# Side-chain swaps in an antibody Fv against ribosomal protein uL29

The target is bacterial large ribosomal subunit protein uL29: MKAEDIKGKTADELKKMLVDLKQQQMTLRFQKAGGQLSNTAQIRGLRRDIARIQTVLEQQKGGPTAAKAKSPKSAKKTKAA

The starting Fv, numbered sequentially along each chain: VH: QVQLQQSGPELVRPGASVKMSCKASGYTLTISDIHWVKQRPGQALEWIGMITMQGGLATLNQKFRGKATLNVDKSSNTAYMQLSSLTSEDSAVYYCARLLIASSYWGQGTTLTVSS VL: DIQMTQSPASLSASVGETVTITCRASENIGKILTWYQQKQGKSPQLLVYNGDNLEEGVPSRFSGSGSGTQFSLKINSLQPEDFGGYFCQHQSGITITFGGGTKLEVK

Predicted complex (target, then binder):
């Protein structure tokens, strides 16, 4: 997930994205449990994207420093790909 | 924007096989799976199955086992569906789609006509 | 397997009328139900997701409601562009189930 995908989005847009990412996560876990192997990097990537969006949502609701100690990826408009 | 571009219409004879494609593009979210859906004229949509783009792992609706085969080419980000032993009941529009809880992206459909 | 029963299959109405389309699930599906509009010859278009969330760009005359096993799509004050096909969808893990559809026709 690129930083531009999160940049400038409203809380409602981020919540919509979060619902879809959690569905993707459920689908991959279900496939893995059913014996259809999924790429574990894909599962970890989704987990990181979910955490990033959750951190941004908390920053939009919380105090000015709430996300500073959580995750650099979630707290910043990162240019890392 | 996720975009799904499907291959063009097919006119085939009974008993033949056909392979249609669905090319995915766009950078809003990582594309992880493609669903295939059948719609006969004037009728409801039927879910055929799903395939993961990363691993090529497919799950089919029981009704389509032995009829449909799903594959992917990850390098071109393209999903394929092959239909075998075609009959007039296979004449339909076939969609590929990315289906999530809060988002859906549909290809334009591929019309298959099975005619003697 | 979860079955989706959609009603009515066909509905005739005039511009300005209010109509309601329903989907019933064979078991409790929470709020995981999606409504689509499909114009003849076109791909489906998302109207409502997760039971009652209106998709961006969809007119506010559309609304979804329900949870558990009973869901409704309501269209207030029909416009000429609202005539066409409507259907519901449920996603259970990797399985997709569609309702039988409703054909909304001008009277």
């Amino acid at each position: 997930m690129k930083a531009e995908d999160i940049k400038g989005k409203t809380a409602d847009e981020l919540k919509k994205m979060l619902v879809d990412l959690k569905q993707q996560q459920m689908t991959l876990r279900f496939q893995k449990a059913g014996g259809q192997l999924s790429n574990t990097a894909q599962i970890r990537g989704l987990r990181r994207d979910i955490a990033r969006i959750q951190t941004v949502l908390e920053q939009q609701k919380g105090g000015p420093t709430a996300a500073k100690a959580k995750s650099p990826k979630s707290a910043k408009k990162t240019k890392a790909a | 924007q996720v975009q799904l571009q499907q291959s063009g219409p097919e006119l085939v004879r009974p008993g033949a096989s056909v392979k249609m494609s669905c090319k995915a593009s766009g950078y809003t979210l990582t594309i992880s799976d493609i669903h295939w859906v059948k719609q006969r004229p004037g009728q409801a949509l039927e879910w055929i199955g799903m395939i993961t783009m990363q691993g090529g792992l497919a799950t089919l609706n029981q009704k389509f086992r032995g009829k449909a085969t799903l594959n992917v080419d990850k390098s071109s980000n393209t999903a394929y569906m092959q239909l075998s032993s075609l009959t007039s009941e296979d004449s339909a529009v076939y969609y590929c789609a990315r289906l999530l809880i809060a988002s859906s992206y549909w290809g334009q459909g591929t019309t298959l006509t099975v005619s003697s | 397997d979860i079955q989706m029963t959609q009603s009515p299959a066909s509905l005739s109405a005039s511009v300005g009328e209010t109509v309601t389309i329903t989907c019933r699930a064979s078991e409790n599906i929470g709020k995981i139900l999606t409504w689509y509009q499909q114009k003849q010859g076109k791909s489906p278009q998302l109207l409502v997701y997760n039971g009652d969330n209106l998709e961006e760009g969809v007119p506010s005359r559309f609304s979804g409601s329900g949870s558990g096993t009973q869901f409704s799509l309501k269209i207030n004050s029909l416009q000429p562009e609202d005539f066409g096909g409507y259907f519901c969808q449920h996603q259970s893990g990797i399985t997709i189930t569609f309702g039988g559809g409703t054909k909304l026709e001008v009277k």

All structures and outcomes here are model predictions, not experimental results.

## Trial 1

VH Thr52Trp + VH Leu100Thr is a large predicted regression from the starting design, which remains the running best. Beforehand, VH Thr52 grazes target Gln31 and VH Leu100 rests against target Asp20. The variant cannot be placed reliably on the target, so contacts do not explain the loss.

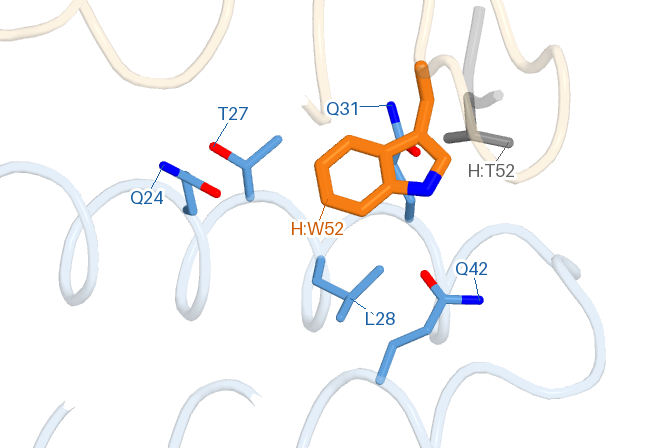
VH Thr52Trp near target Gln24, Thr27, Leu28 and Gln31, with the old side chain gray, the new one orange and target residues blue. Dashes in these pictures mark polar contacts in a single prediction; some don't hold up in repeat predictions, and the text doesn't count them.

## Trial 2

The VH Gly55Thr + VL Gln91Asn variant is predicted to bind better and becomes the running best. Where glycine has no stable contact, VH Thr55 hydrogen-bonds to target Gln31 and packs against Leu37 and Gln42. Its hydroxyl and methyl groups plausibly suit this mixed surface. The shorter VL Asn91 still meets target Gln23. The pose shifts, adding VH contacts with target Leu21 and Gln24, and neither swap can be credited alone.

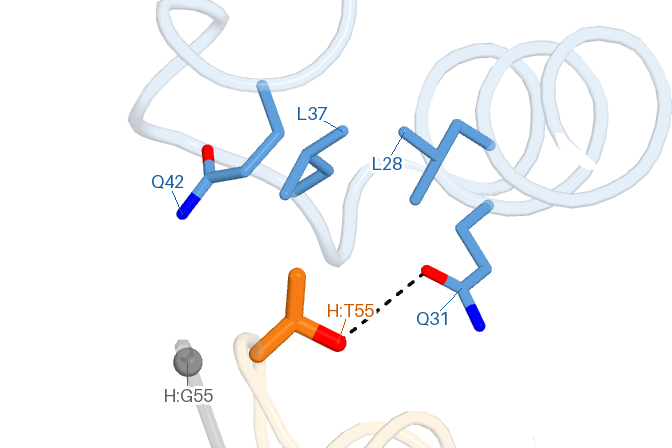
VH Gly55Thr with target Leu28, Gln31, Leu37 and Gln42.

## Trial 3

The VH Thr59Val + VL Ser92Ile variant is dropped: its modelled binding is far worse. VH Val59 turns a glancing contact with target Phe30 into packing, while VL Ile92 loses serine's faint touch on target Met26. The pose moves, separating VH Leu29, VL Asn91 and VL Gly93 from their partners, which may outweigh the added hydrophobic contact.

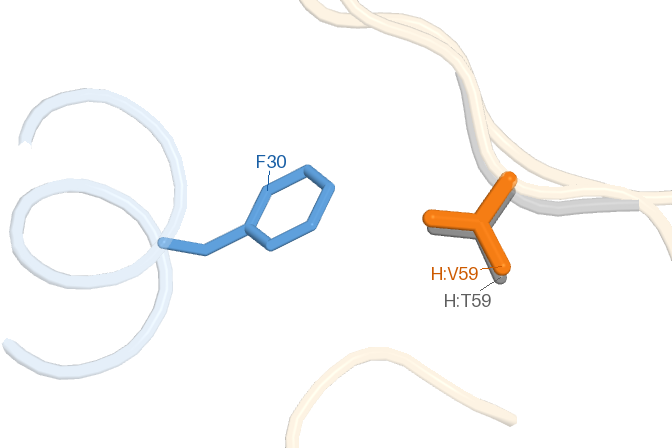
VH Thr59Val beside target Phe30, with the old binder overlaid on the new pose.

## Trial 4

Under VH Arg98His + VH Ala102Tyr, the interface is expected to weaken. VH His98 loses arginine's marginal contact with target Gln24. VH Ala102 lies against target Lys16 and Val19 and bonds to Asp20 through its backbone; tyrosine keeps only Val19, suggesting that the ring fits poorly here.

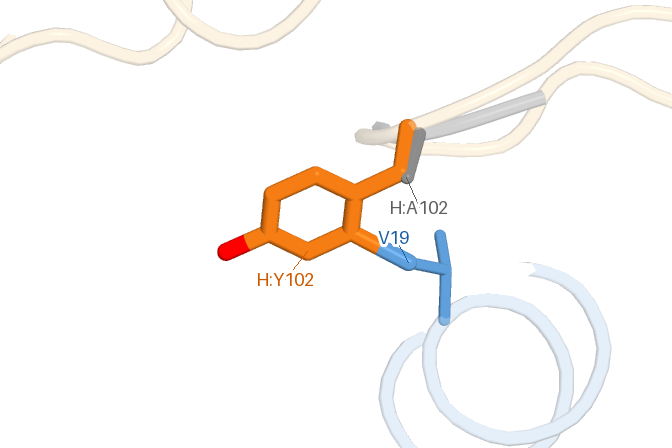
VH Ala102Tyr beside target Val19, with the old binder overlaid on the new pose.

## Trial 5

VH Leu29Tyr + VH Ser32Tyr is a predicted improvement on the running best and is carried forward. VH Tyr29 retains leucine's contact with target Leu21, reaches Met1 and hydrogen-bonds to Asp49. VH Tyr32 also covers target Leu21, whereas serine only skims Gln24. Tyrosine seems suited to a hydrophobic patch bordered by a carboxylate, though the swaps are not tested separately. New hydrogen bonds also form to target Gln23 and Gln24.

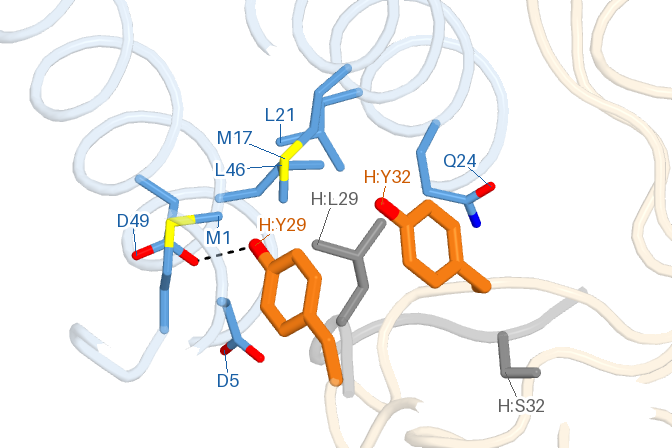
VH Leu29Tyr + VH Ser32Tyr with target Met1, Leu21, Gln24 and Asp49.

## Trial 6

The VH Leu57Gln + VL Ile32Tyr variant is computed to bind worse than the running best. VH Leu57 contacts target Gln31, Gln36 and Leu37. Glutamine adds a hydrogen bond to the target Gln36 backbone but gives up Leu37, possibly a poor trade. VL position 32 has no stable contact either way, and VL Asn91 loses its backbone bond to target Gln23.

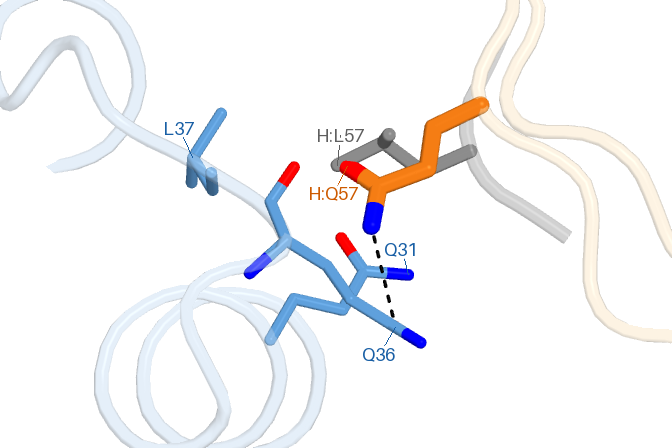
VH Leu57Gln with target Gln31, Gln36 and Leu37.

## Trial 7

The VH Ile31Thr + VL Ile94Ala variant is set aside, with weaker predicted binding. VH Ile31 packs against target Gln24, Leu28 and Leu46 and makes a backbone bond to Gln24; the smaller, more polar threonine keeps only Leu46. VH Tyr29 also loses target Asp49. VL Ala94 preserves isoleucine's contact with target Phe30, so the visible losses cluster around VH position 31.

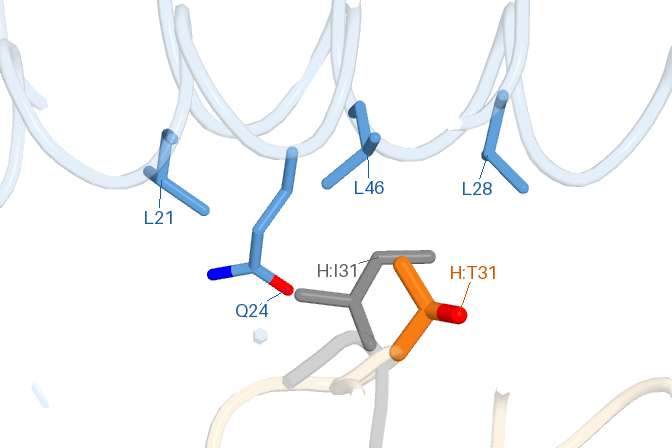
VH Ile31Thr with target Leu21, Gln24, Leu28 and Leu46.

## Trial 8

Under VH Leu57Lys + VH Ile101Leu, the modelled interface becomes far weaker. Of leucine's three partners, the charged VH Lys57 retains only target Gln36. VH Leu101 packs against target Val19 and Gln23 as isoleucine does, but lacks the backbone bond to Gln23. Hydrogen bonds to target Asp49 and Gln24 also disappear elsewhere, which may deepen the loss.

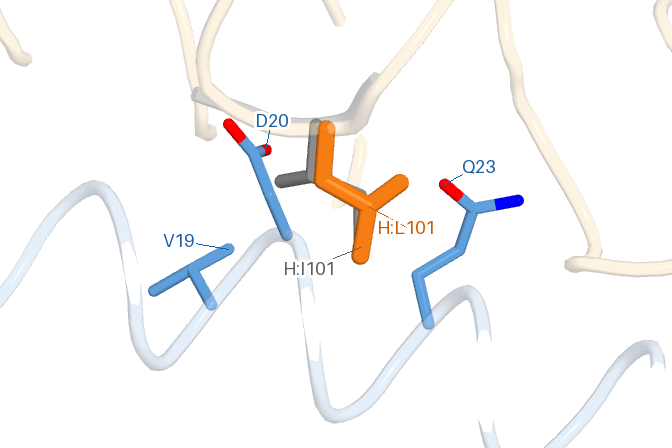
VH Ile101Leu with target Val19, Asp20 and Gln23.

## Trial 9

VH Ile31Lys + VH Ala102Thr is a predicted regression from the running best. VH Lys31 exchanges isoleucine's packing and backbone bond for a salt bridge to target Asp49. VH Thr102 keeps alanine's contacts and adds hydrogen bonds to target Asp20 and the Lys16 backbone. However, VH Ser103 loses its bond to target Asp20, and VL Glu55 its salt bridge to target Lys16, so the new polar contacts appear to displace existing ones.

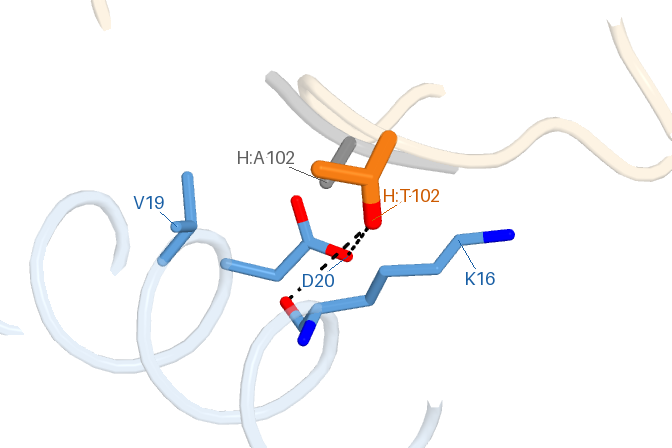
VH Ala102Thr with target Lys16, Val19 and Asp20.

## Trial 10

The VH Leu100Gly + VL Ile94Ala variant is expected to bind better and becomes the running best. VH Gly100 nearly abandons leucine's contact with target Asp20, while VL Ala94 still meets target Phe30. VH Tyr29 gains target Met17 and VH Met50 gains target Thr27, although contacts with target Leu28 and Gln23 lapse. Removing a greasy side chain beside a carboxylate may help, but that effect is not isolated.

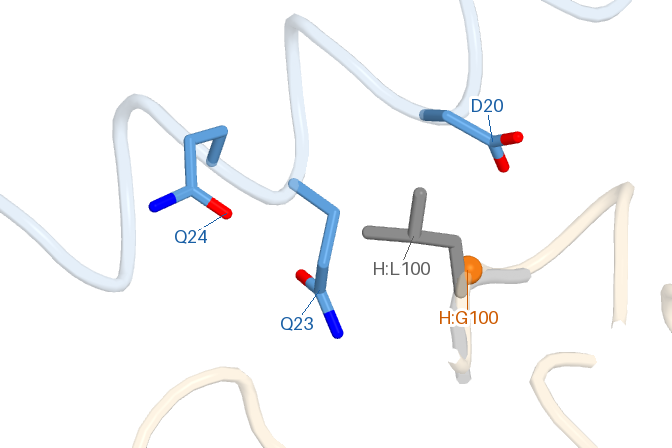
VH Leu100Gly with target Asp20, Gln23 and Gln24.

## Trial 11

The VH Thr52Trp + VH Ser103Thr variant is dropped, as its computed binding is far worse. VH Trp52, like threonine, hydrogen-bonds to target Gln31, and adds packing against Gln24, Thr27 and Leu28. VH Thr103 keeps serine's bond to target Asp20 and reaches Lys16. Although VH Thr30 gains bonds, VH Tyr29 loses target Asp49 and VH Ile31 its bond to target Gln24. The added bulk may disturb their loop.

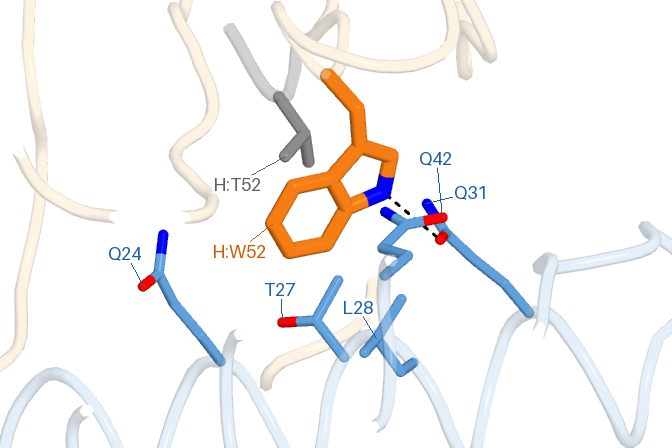
VH Thr52Trp with target Gln24, Thr27, Leu28 and Gln31.

## Trial 12

Under VH Thr52Trp + VL Ser92Tyr, the interface is predicted to weaken. VH Trp52 again keeps the bond to target Gln31 and spreads across the helix, also reaching Gln42. VL Tyr92 packs against target Phe30, which serine only brushes. Meanwhile VH Ile31, Tyr32 and Met50 lose packing against target Gln24, Leu21 and Thr27, respectively, suggesting that the larger rings gain at their neighbours' expense.

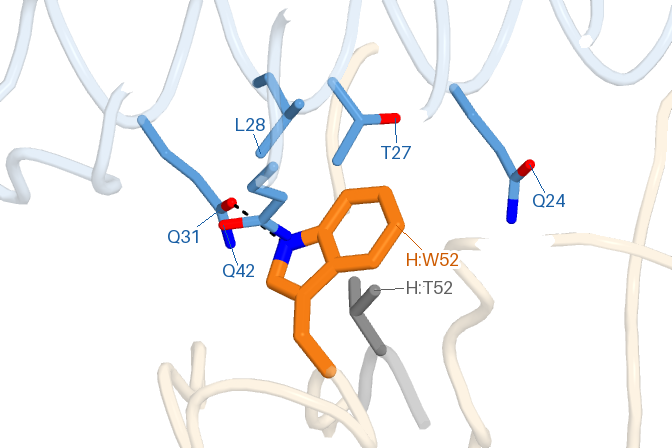
VH Thr52Trp with target Gln24, Thr27, Leu28, Gln31 and Gln42.

## Trial 13

VH Gly100Thr + VL Asn91Leu is a large computed regression from the running best. VH Thr100 hydrogen-bonds to target Asp20, which glycine hardly reaches, but VH Ile101 loses its backbone bond to that residue. VL Leu91 still lies against target Gln23, without either of asparagine's hydrogen bonds. Both disruptions could contribute.

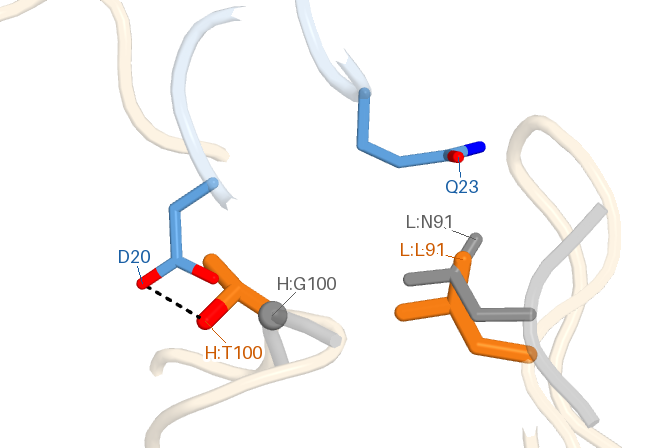
VH Gly100Thr + VL Asn91Leu with target Asp20 and Gln23.

## Trial 14

The VH Ile31Thr + VH Leu57Gln variant is predicted to bind far worse. VH Thr31 keeps isoleucine's packing but not its backbone bond to target Gln24. VH Gln57 loses target Gln31 and Leu37, leaving Gln36. VH Tyr29 and Tyr32 also release target Asp49 and Leu21, respectively, so the two aliphatic side chains may support the wider fit.

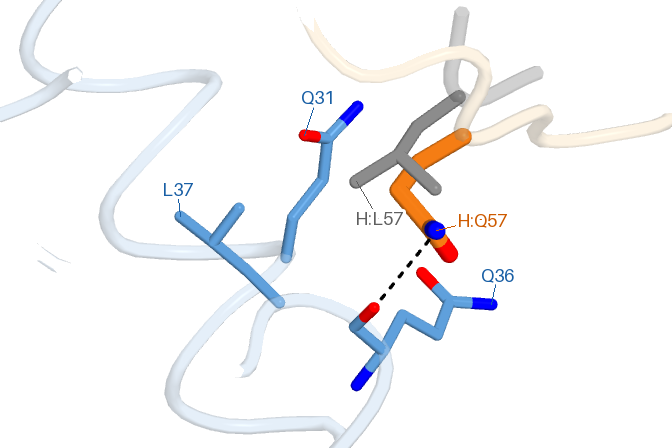
VH Leu57Gln beside target Gln31, Gln36 and Leu37.

## Trial 15

The VH Leu57Gln + VL Ser92Tyr variant is not kept: its modelled binding is worse. VH Gln57 again holds only target Gln36, and VL Tyr92 replaces serine's faint contacts with nothing stable. VH Thr52 also loses its bond to target Gln31, consistent with VH Leu57 helping to seat their shared loop.

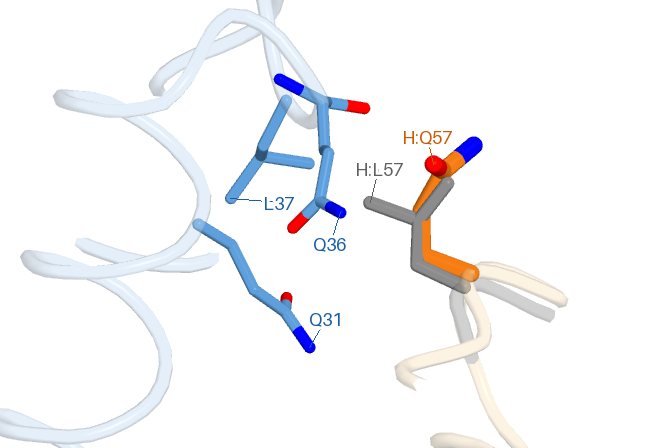
VH Leu57Gln near target Gln31, Gln36 and Leu37.

## Overall best design

The trial 10 variant is the overall best: VH: QVQLQQSGPELVRPGASVKMSCKASGYTYTIYDIHWVKQRPGQALEWIGMITMQTGLATLNQKFRGKATLNVDKSSNTAYMQLSSLTSEDSAVYYCARLGIASSYWGQGTTLTVSS VL: DIQMTQSPASLSASVGETVTITCRASENIGKILTWYQQKQGKSPQLLVYNGDNLEEGVPSRFSGSGSGTQFSLKINSLQPEDFGGYFCQHNSGATITFGGGTKLEVK

It carries VH Leu29Tyr + Ser32Tyr + Gly55Thr + Leu100Gly and VL Gln91Asn + Ile94Ala. Its interface is confidently modelled, and its predicted binding is far better than that of the starting design.

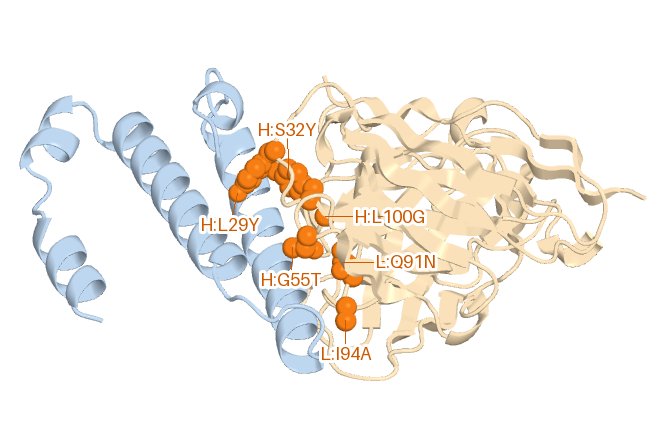
The final complex, with the target pale blue, the binder pale orange and side chains that differ from the start as orange spheres.

## What the target wants

Because every swap has a partner, preferences at single positions are inferences. The predictions favor tyrosines at VH 29 and 32 over target Leu21, with one hydroxyl reaching Asp49. They favor aliphatic side chains at VH Ile31 and Leu57, facing target Leu46 and Leu37, and compact threonines at VH 52 and 55 beside target Gln31 and Gln42.

Around target Asp20, they favor glycine at VH 100 and hydrogen bonds from VH Ser103 and the backbone of VH Ile101 and Ala102. VL Glu55 supplies a charge for target Lys16 and VL Asn91 an amide for target Gln23, while VL Ala94 suffices against target Phe30.

The predictions disfavor variants with large rings at VH 52 or 102, bulk at VL 92, polar or charged replacements at VH 31 or 57, threonine at VH 100, or leucine at VL 91. Above all, they argue against adding local contacts at the cost of established packing and hydrogen bonds.